# Designing a minibinder against a Bacillaceae cytosolic protein

The target is a cytosolic protein from Bacillaceae, or possibly one domain of it.

Target sequence: MGFRDVIVFISSNRTETREAHQNDQLKTRYYKGSKEKVMEAVEHLIKKNGFHVKRAELERGEIIGQQQKGTKQLIIATVITVRPFKTAVDFSISTDSLLPTDFGKSKKQVISFYEQLDKTLTFIGTGIGDELL

Starting binder sequence: GPMDIDEALEIKDAALDEMDAELEEIAREAEEQGMSKKKNRLIQILLYMSLRPILNRPLFQMVFN

The predicted pose of the binder on its target:
Amino acid sequence: MGFRDVIVFISSNRTETREAHQNDQLKTRYYKGSKEKVMEAVEHLIKKNGFHVKRAELERGEIIGQQQKGTKQLIIATVITVRPFKTAVDFSISTDSLLPTDFGKSKKQVISFYEQLDKTLTFIGTGIGDELL
Amino acid sequence: GPMDIDEALEIKDAALDEMDAELEEIAREAEEQGMSKKKNRLIQILLYMSLRPILNRPLFQMVFN
């Protein structure tokens, strides 16, 4: 499966954050800290919330976890330092369901994860990538 | 049936390698056109962040299928 083939699928059981998300609560959040420190906080958060961490790779800034008890879920966190001590965190959570929706479960989880990160790390902004150009 | 996550991650890693190569080409062309190294690096980071969800979506399908 090549790069072009990756673009093909659309799913309604998934919540993804991004820089210019239409919902302010789902915009990429930035924290004051090193990539290593922020990844440690994110990994701890994912484990605390019942996910089994399958991958935590510092070089790519990627943490991947699975929840297989009850409703199956997959979470991918991306941690990227855009400037010294300005580190972005993005989440993507998908729910394995026969229904075309998870009734907002993944959305509530992302919002809750950001709320917990805000208490652990120093929050500095949302969607600020363009400001840094 | 659903693919084992380790196998799915190998497919994702191959796609990431292809993306890295393409981003390196874009960065090289931008430098040839006179873009500063600092601005070029930031644009590469922002491109990676934008493409990340697209690369993650097939993983969800392969694991949950």

Every structure and every effect on binding described here is a computed prediction, not a measurement.

## The binding face of helix 2

The first mutant, L46Y+F64Y, is predicted to bind more weakly than the starting binder, which remains the parent sequence. In binder helix 2, Leu46 rests against the target's Gly129 and Leu133, whereas Tyr46 finds no lasting partner. Binder Tyr64 keeps most of the phenylalanine's contacts and adds hydrogen bonds to the target backbone at Gln73 and Leu74. The lost packing may outweigh these bonds, but the two edits cannot be separated.

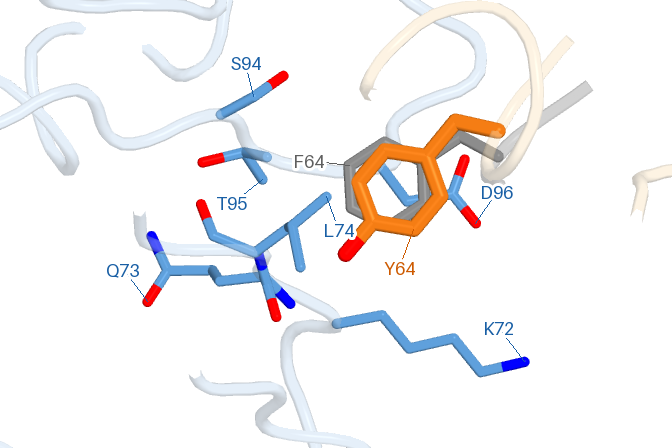
F64Y, with the old side chain in gray, the new one in orange, and target residues including Gln73 and Leu74 in blue. These views use one predicted model apiece and draw its polar contacts as dashes; a bond that most other predictions lack is treated as absent in the text.

I45L leaves predicted binding about the same and is not kept. Either isomer at this helix 2 position lies against the target's Val82, suggesting that the contact tolerates a change in branching.

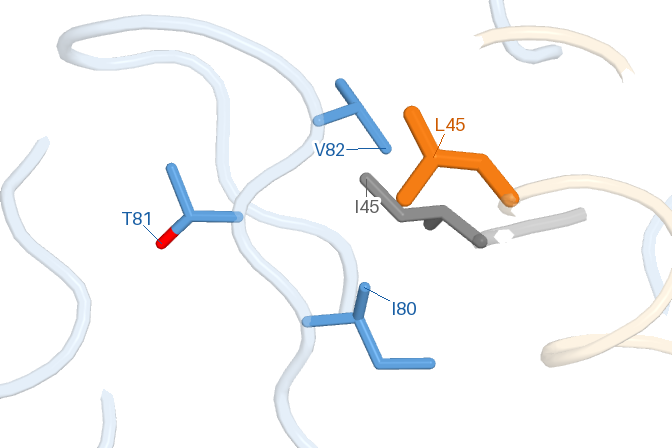
I45L beside target residues Ile80, Thr81 and Val82.

With R57P+F60L, the modelled interaction gets weaker, and the parent sequence stands. Binder Arg57 forms a salt bridge to the target's Glu16, which proline cannot replace. Binder Leu60 still touches target Leu74 and Ser94, but misses Arg14, Ile76 and Ser92, all reached by the larger ring. Either loss could matter, as could proline's tendency to disturb a helix.

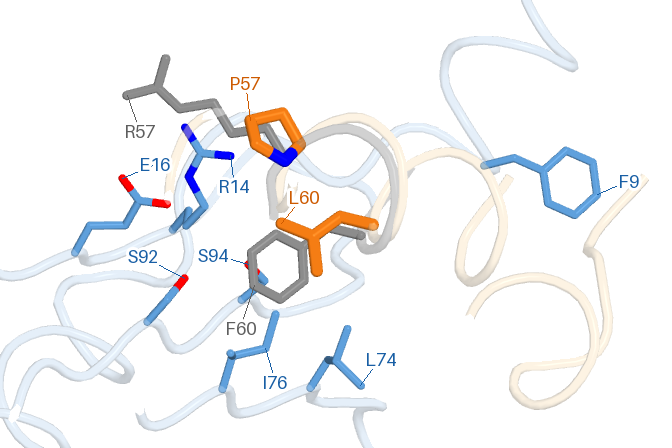
R57P+F60L with target residues Arg14, Glu16, Leu74, Ile76, Ser92 and Ser94.

E22Q+F64W gives a predicted loss and is dropped. Binder position 22, in helix 1, has no persistent contact before or after the edit. Binder Trp64 stays near target Lys72, Gln73, Leu74 and Asp96 but leaves Ser94 and Thr95. A poor fit of the bulkier ring is plausible, though this pair does not isolate it.

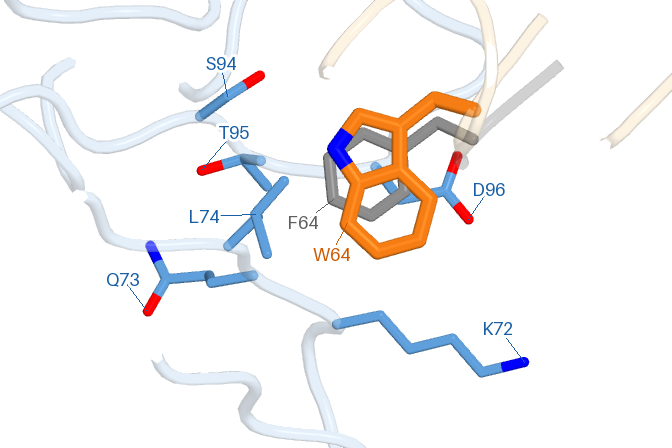
F64W among target residues Lys72 to Leu74 and Ser94 to Asp96.

## Around the target's Arg55 and Thr78

D13N makes little difference to the modelled interaction, so the parent sequence is retained. Asp13 in binder helix 1 pairs with the target's Arg55, while the neutral asparagine only grazes target Glu57 and Arg60. The salt bridge seems dispensable, although new packing between binder Leu9 and target Ile64 may compensate.

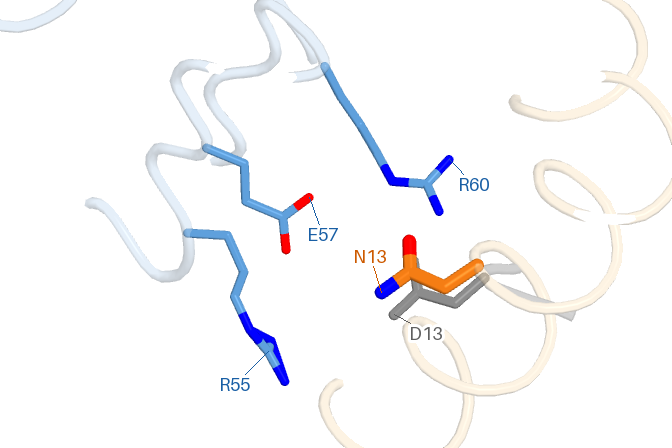
D13N near target residues Arg55, Glu57 and Arg60.

The R52D mutant is predicted to bind much more weakly and is discarded. Arg52 extends from binder helix 2 to lie against Thr78 on a target strand. With aspartate, the binder cannot be placed reliably, so its new contacts are unknown. The site probably needs arginine's reach, its positive charge or both.

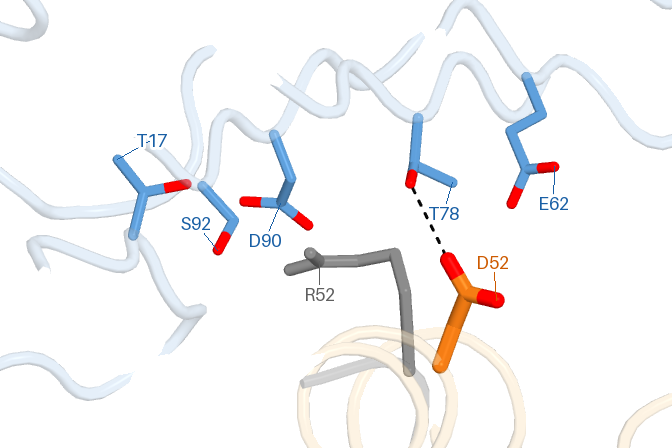
R52D with target residues Glu62, Thr78 and Asp90.

L9D+F64Y brings a large predicted loss, and neither edit is kept. In the parent sequence, Leu9 of helix 1 leans on the target's Arg55, and Phe64 covers the patch around target Leu74. The mutant has no dependable bound arrangement. An aspartate near an arginine may look attractive, but leucine can pack along arginine's hydrocarbon stem, and losing that may be costly. Binder Tyr64 could also contribute.

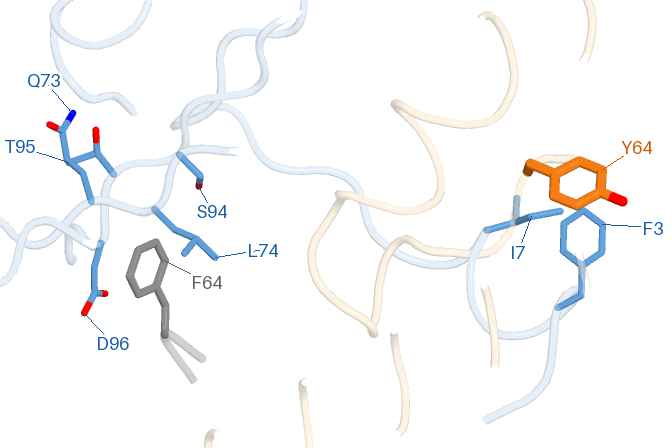
F64Y overlaid on the parent's pose, with target residues Gln73, Leu74 and Ser94 to Asp96.

For D13W+A15Y, predicted binding is weaker, leaving the parent sequence in place. Binder Trp13 trades the salt bridge for packing on target Arg55 and Glu57 and a hydrogen bond to target Glu62. Binder position 15 holds no steady contact as either residue. Since D13N gives up the same bridge without penalty, added bulk may be at fault, but the contacts do not explain the result.

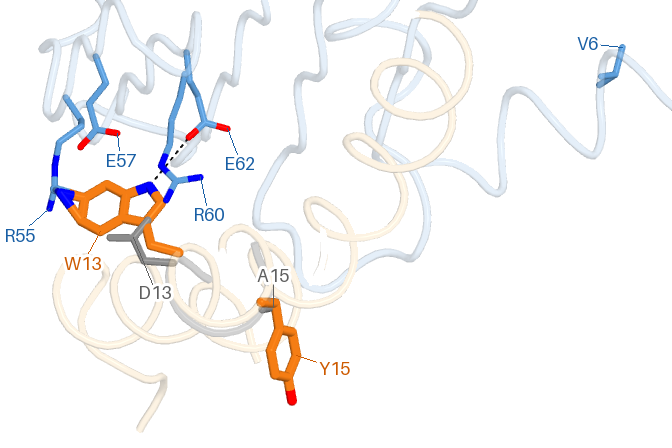
D13W+A15Y with target residues Arg55, Glu57, Arg60 and Glu62.

## Toward the ends of the helices

F64I is predicted to bind about as tightly as the parent sequence and is not adopted. At the tip of helix 2, isoleucine keeps the phenylalanine's target partners except Thr95, and binder Val63 gains a contact with target Leu74. A hydrophobic side chain apparently serves here without being aromatic.

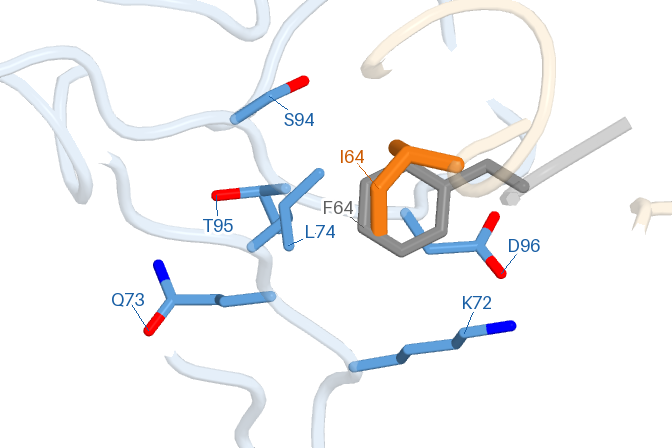
F64I among target residues Lys72 to Leu74 and Ser94 to Asp96.

The modelled interaction holds steady with L16Q+L42D, and the parent sequence is unchanged. Binder Gln16 lies along the target's Arg60, as leucine does. Early in helix 2, Asp42 replaces leucine's packing on target Arg83 with a salt bridge, keeping target Leu132 but losing Leu133. Both sites may accept polar residues, or the two effects may cancel.

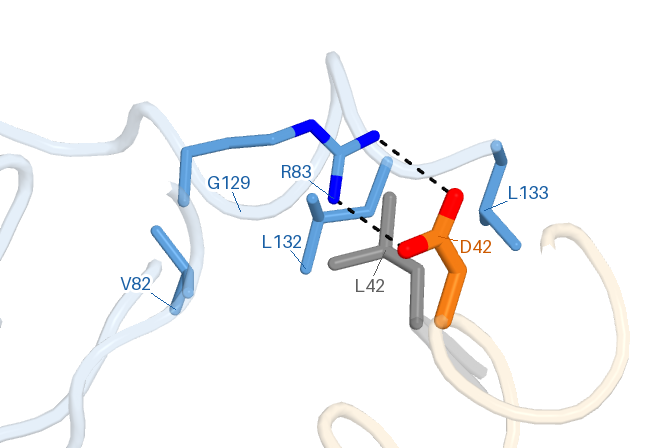
L42D beside target residues Arg83, Leu132 and Leu133.

I5H produces a large predicted loss and is set aside. Ile5, near the start of binder helix 1, nestles against the target's Lys54 and Gln66. Histidine keeps the lysine contact and hydrogen-bonds to the glutamine, while binder Arg57 and Leu59 lose packing on target Arg14 and Ile76, respectively. The isoleucine may help seat both helices, a role that a new hydrogen bond does not appear to replace.

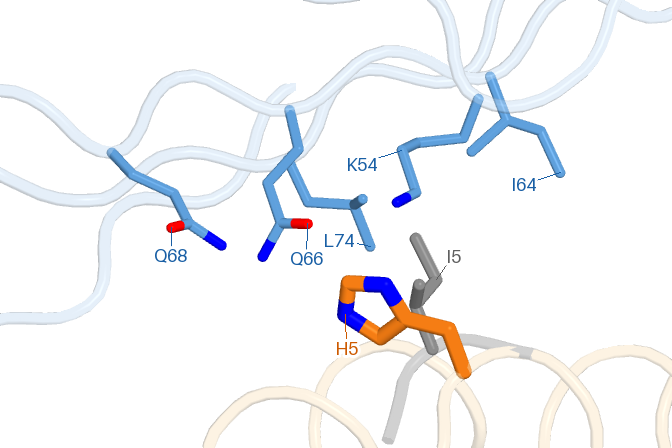
I5H with target residues Lys54, Ile64 and Gln66.

## Across the target's strands

M49N+F60S is predicted to bind more weakly and is not carried forward. Binder Met49 lies against target Glu19 and Ile80, which the shorter asparagine scarcely reaches. Binder Ser60 hydrogen-bonds to target Arg14 but gives up the ring's broad packing, including that on target Leu74 and Ile76. Both edits strip nonpolar surface from helix 2, a likely cause, though their shares are unknown.

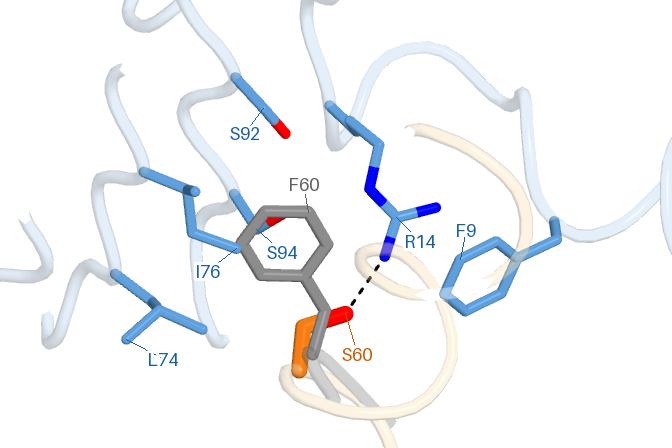
F60S with target residues Arg14, Leu74, Ile76, Ser92 and Ser94.

With L9M+I45L, the modelled interaction gets stronger, and this mutant becomes the parent sequence. Binder Met9 keeps the contact with target Arg55 and also reaches Lys54 and Ile64, while binder Leu45 shifts from target Val82 to Ile80. Elsewhere, binder Asn56 gains a hydrogen bond to target Ser92, and binder Val63 meets target Leu74. Because I45L alone is neutral, the long, flexible methionine probably supplies the gain, although the edits may cooperate.

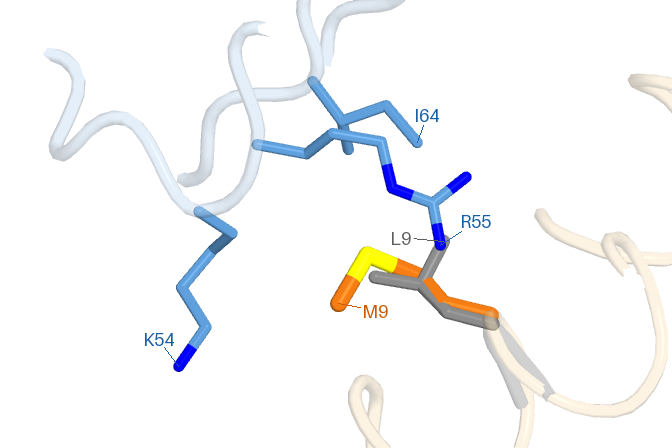
L9M beside target residues Lys54, Arg55 and Ile64.

P53R yields a large predicted gain and joins L9M+I45L in the parent sequence. Pro53, midway along binder helix 2, only brushes the target's Glu16, whereas arginine stretches along target Glu16 and Arg18. This contact is packing rather than a salt bridge. Binder Arg41 also gains a hydrogen bond to the backbone of target Val82, though helix 1 loses some contact with target Lys54. The benefit may come from the longer side chain, from removing a proline within a helix, or from both.

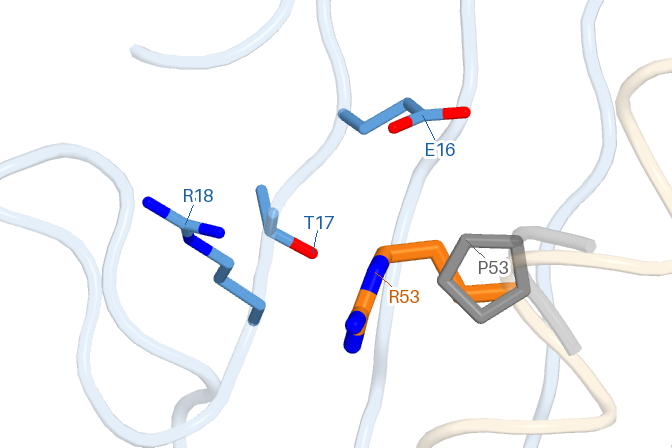
P53R beside target residues Glu16, Thr17 and Arg18.

F64K weakens the modelled interaction relative to the new parent sequence and is dropped. Binder Phe64 spans target Gln73, Leu74 and Ser94 to Asp96. Lysine makes only glancing contact with that aspartate, and binder Val63 comes away from target Leu74. Read alongside F64I, this suggests that well-fitted nonpolar packing matters more here than a nearby opposite charge.

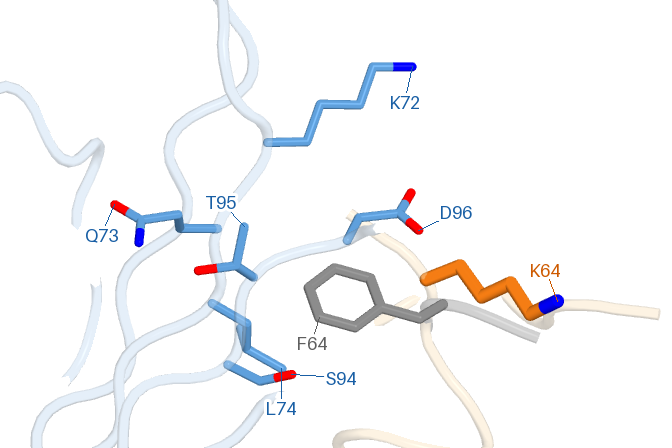
F64K among target residues Lys72 to Leu74 and Ser94 to Asp96.

## Around the target's Arg60 and Leu74

The L16A mutant shows a predicted loss, so leucine stays. Leu16 in binder helix 1 supports the side chain of target Arg60, which alanine hardly reaches. The hydrogen bond from binder Asn56 to target Ser92 also disappears. Since glutamine preserves the packing in L16Q+L42D, adequate length may count for more than strict hydrophobicity.

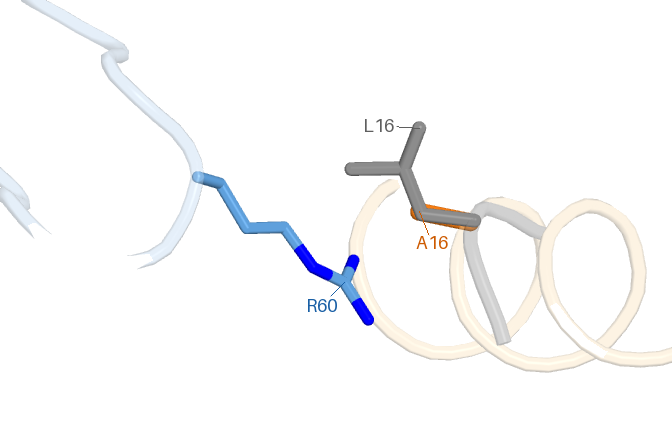
L16A next to target residue Arg60.

R52E+L59W is predicted to bind far more weakly, and the parent sequence stands. In that parent, binder Arg52 touches target Thr78, forms a salt bridge with target Glu62 and hydrogen-bonds to the backbone of target Arg60. Binder Leu59 sits on target Leu74 and Ile76. No trustworthy complex emerges for the mutant. Repulsion between the new glutamate and target Glu62 would agree with R52D, although tryptophan may add crowding.

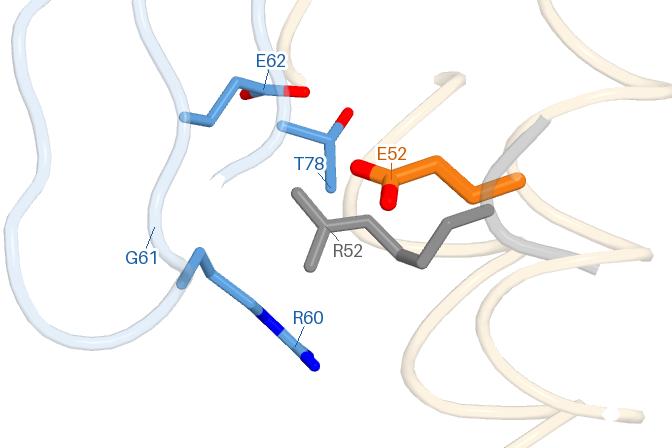
R52E with target residues Arg60, Gly61, Glu62 and Thr78.

L16Y+S50E leads to a predicted loss and is not retained. Binder Tyr16 keeps the contact with target Arg60 and adds packing and a hydrogen bond to target Glu62. Binder position 50 has no regular partner either way. Farther off, binder Arg41 loses its bond to target Val82, and binder Leu42 and Leu45 leave target Ile128. These losses may outweigh the local additions, but neither edit can be singled out.

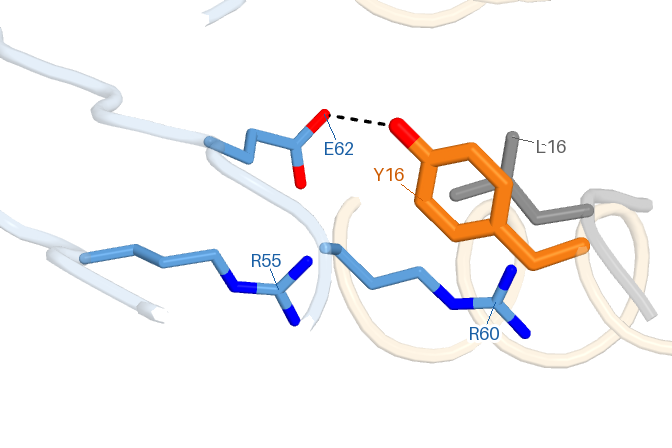
L16Y near target residues Arg55, Arg60 and Glu62.

Predicted binding is essentially unchanged by V63T, which is not adopted. Binder Val63, near the end of helix 2, rests on target Leu74, and the more polar threonine only skims it. A new backbone hydrogen bond from binder Asn65 to target Asp96 may offset this. The salt bridge between binder Arg52 and target Glu62 also goes, suggesting that the arginine's value extends beyond that pairing.

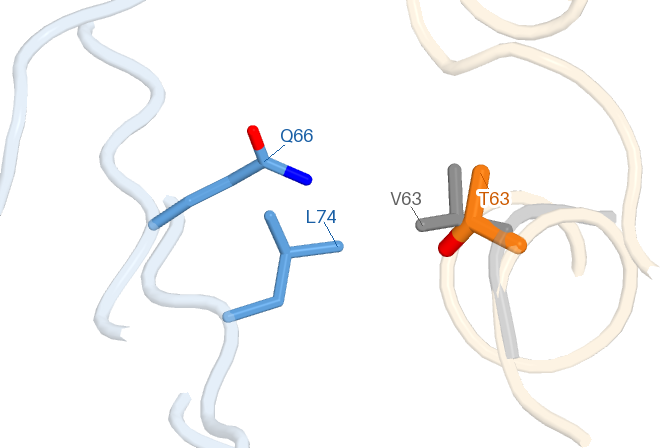
V63T beside target residues Gln66 and Leu74.

## The whole interface

The best design carries L9M+I45L+P53R and is predicted to bind much more tightly than the starting binder.

Final binder sequence: GPMDIDEAMEIKDAALDEMDAELEEIAREAEEQGMSKKKNRLIQLLLYMSLRRILNRPLFQMVFN

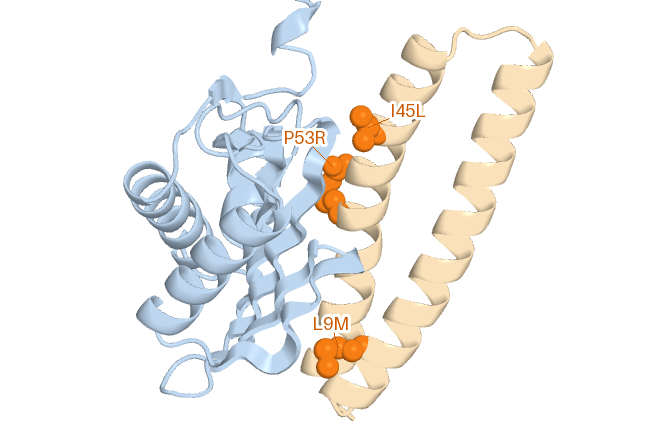
The final complex, with the target in pale blue, the binder in pale orange and the side chains of L9M+I45L+P53R as orange spheres.

On binder helix 1, the predictions favor isoleucine at position 5 against target Lys54 and Gln66, methionine at 9 reaching target Ile64, and a medium-sized side chain such as leucine at 16 along target Arg60. Binder Lys12, Asp13, Asp17 and Asp20 add salt bridges, though the one from Asp13 appears optional.

On helix 2, they favor arginine at both 52 and 53, the former near target Glu62 and Thr78, the latter along target Glu16 and Arg18. Position 64 suits phenylalanine or isoleucine, and position 45 takes leucine or isoleucine. Binder Met49, Arg57, Leu59 and Phe60 seem worth preserving, although that evidence comes only from paired edits.

The predictions argue against an acidic residue at binder position 52, proline at 53, histidine at 5, alanine at 16 and lysine at 64. Less certainly, they disfavor aspartate at 9 and rings larger than phenylalanine's at 64. Overall, they favor side chains that lie closely across the target's strands, and an added hydrogen bond seldom appears to repay lost packing.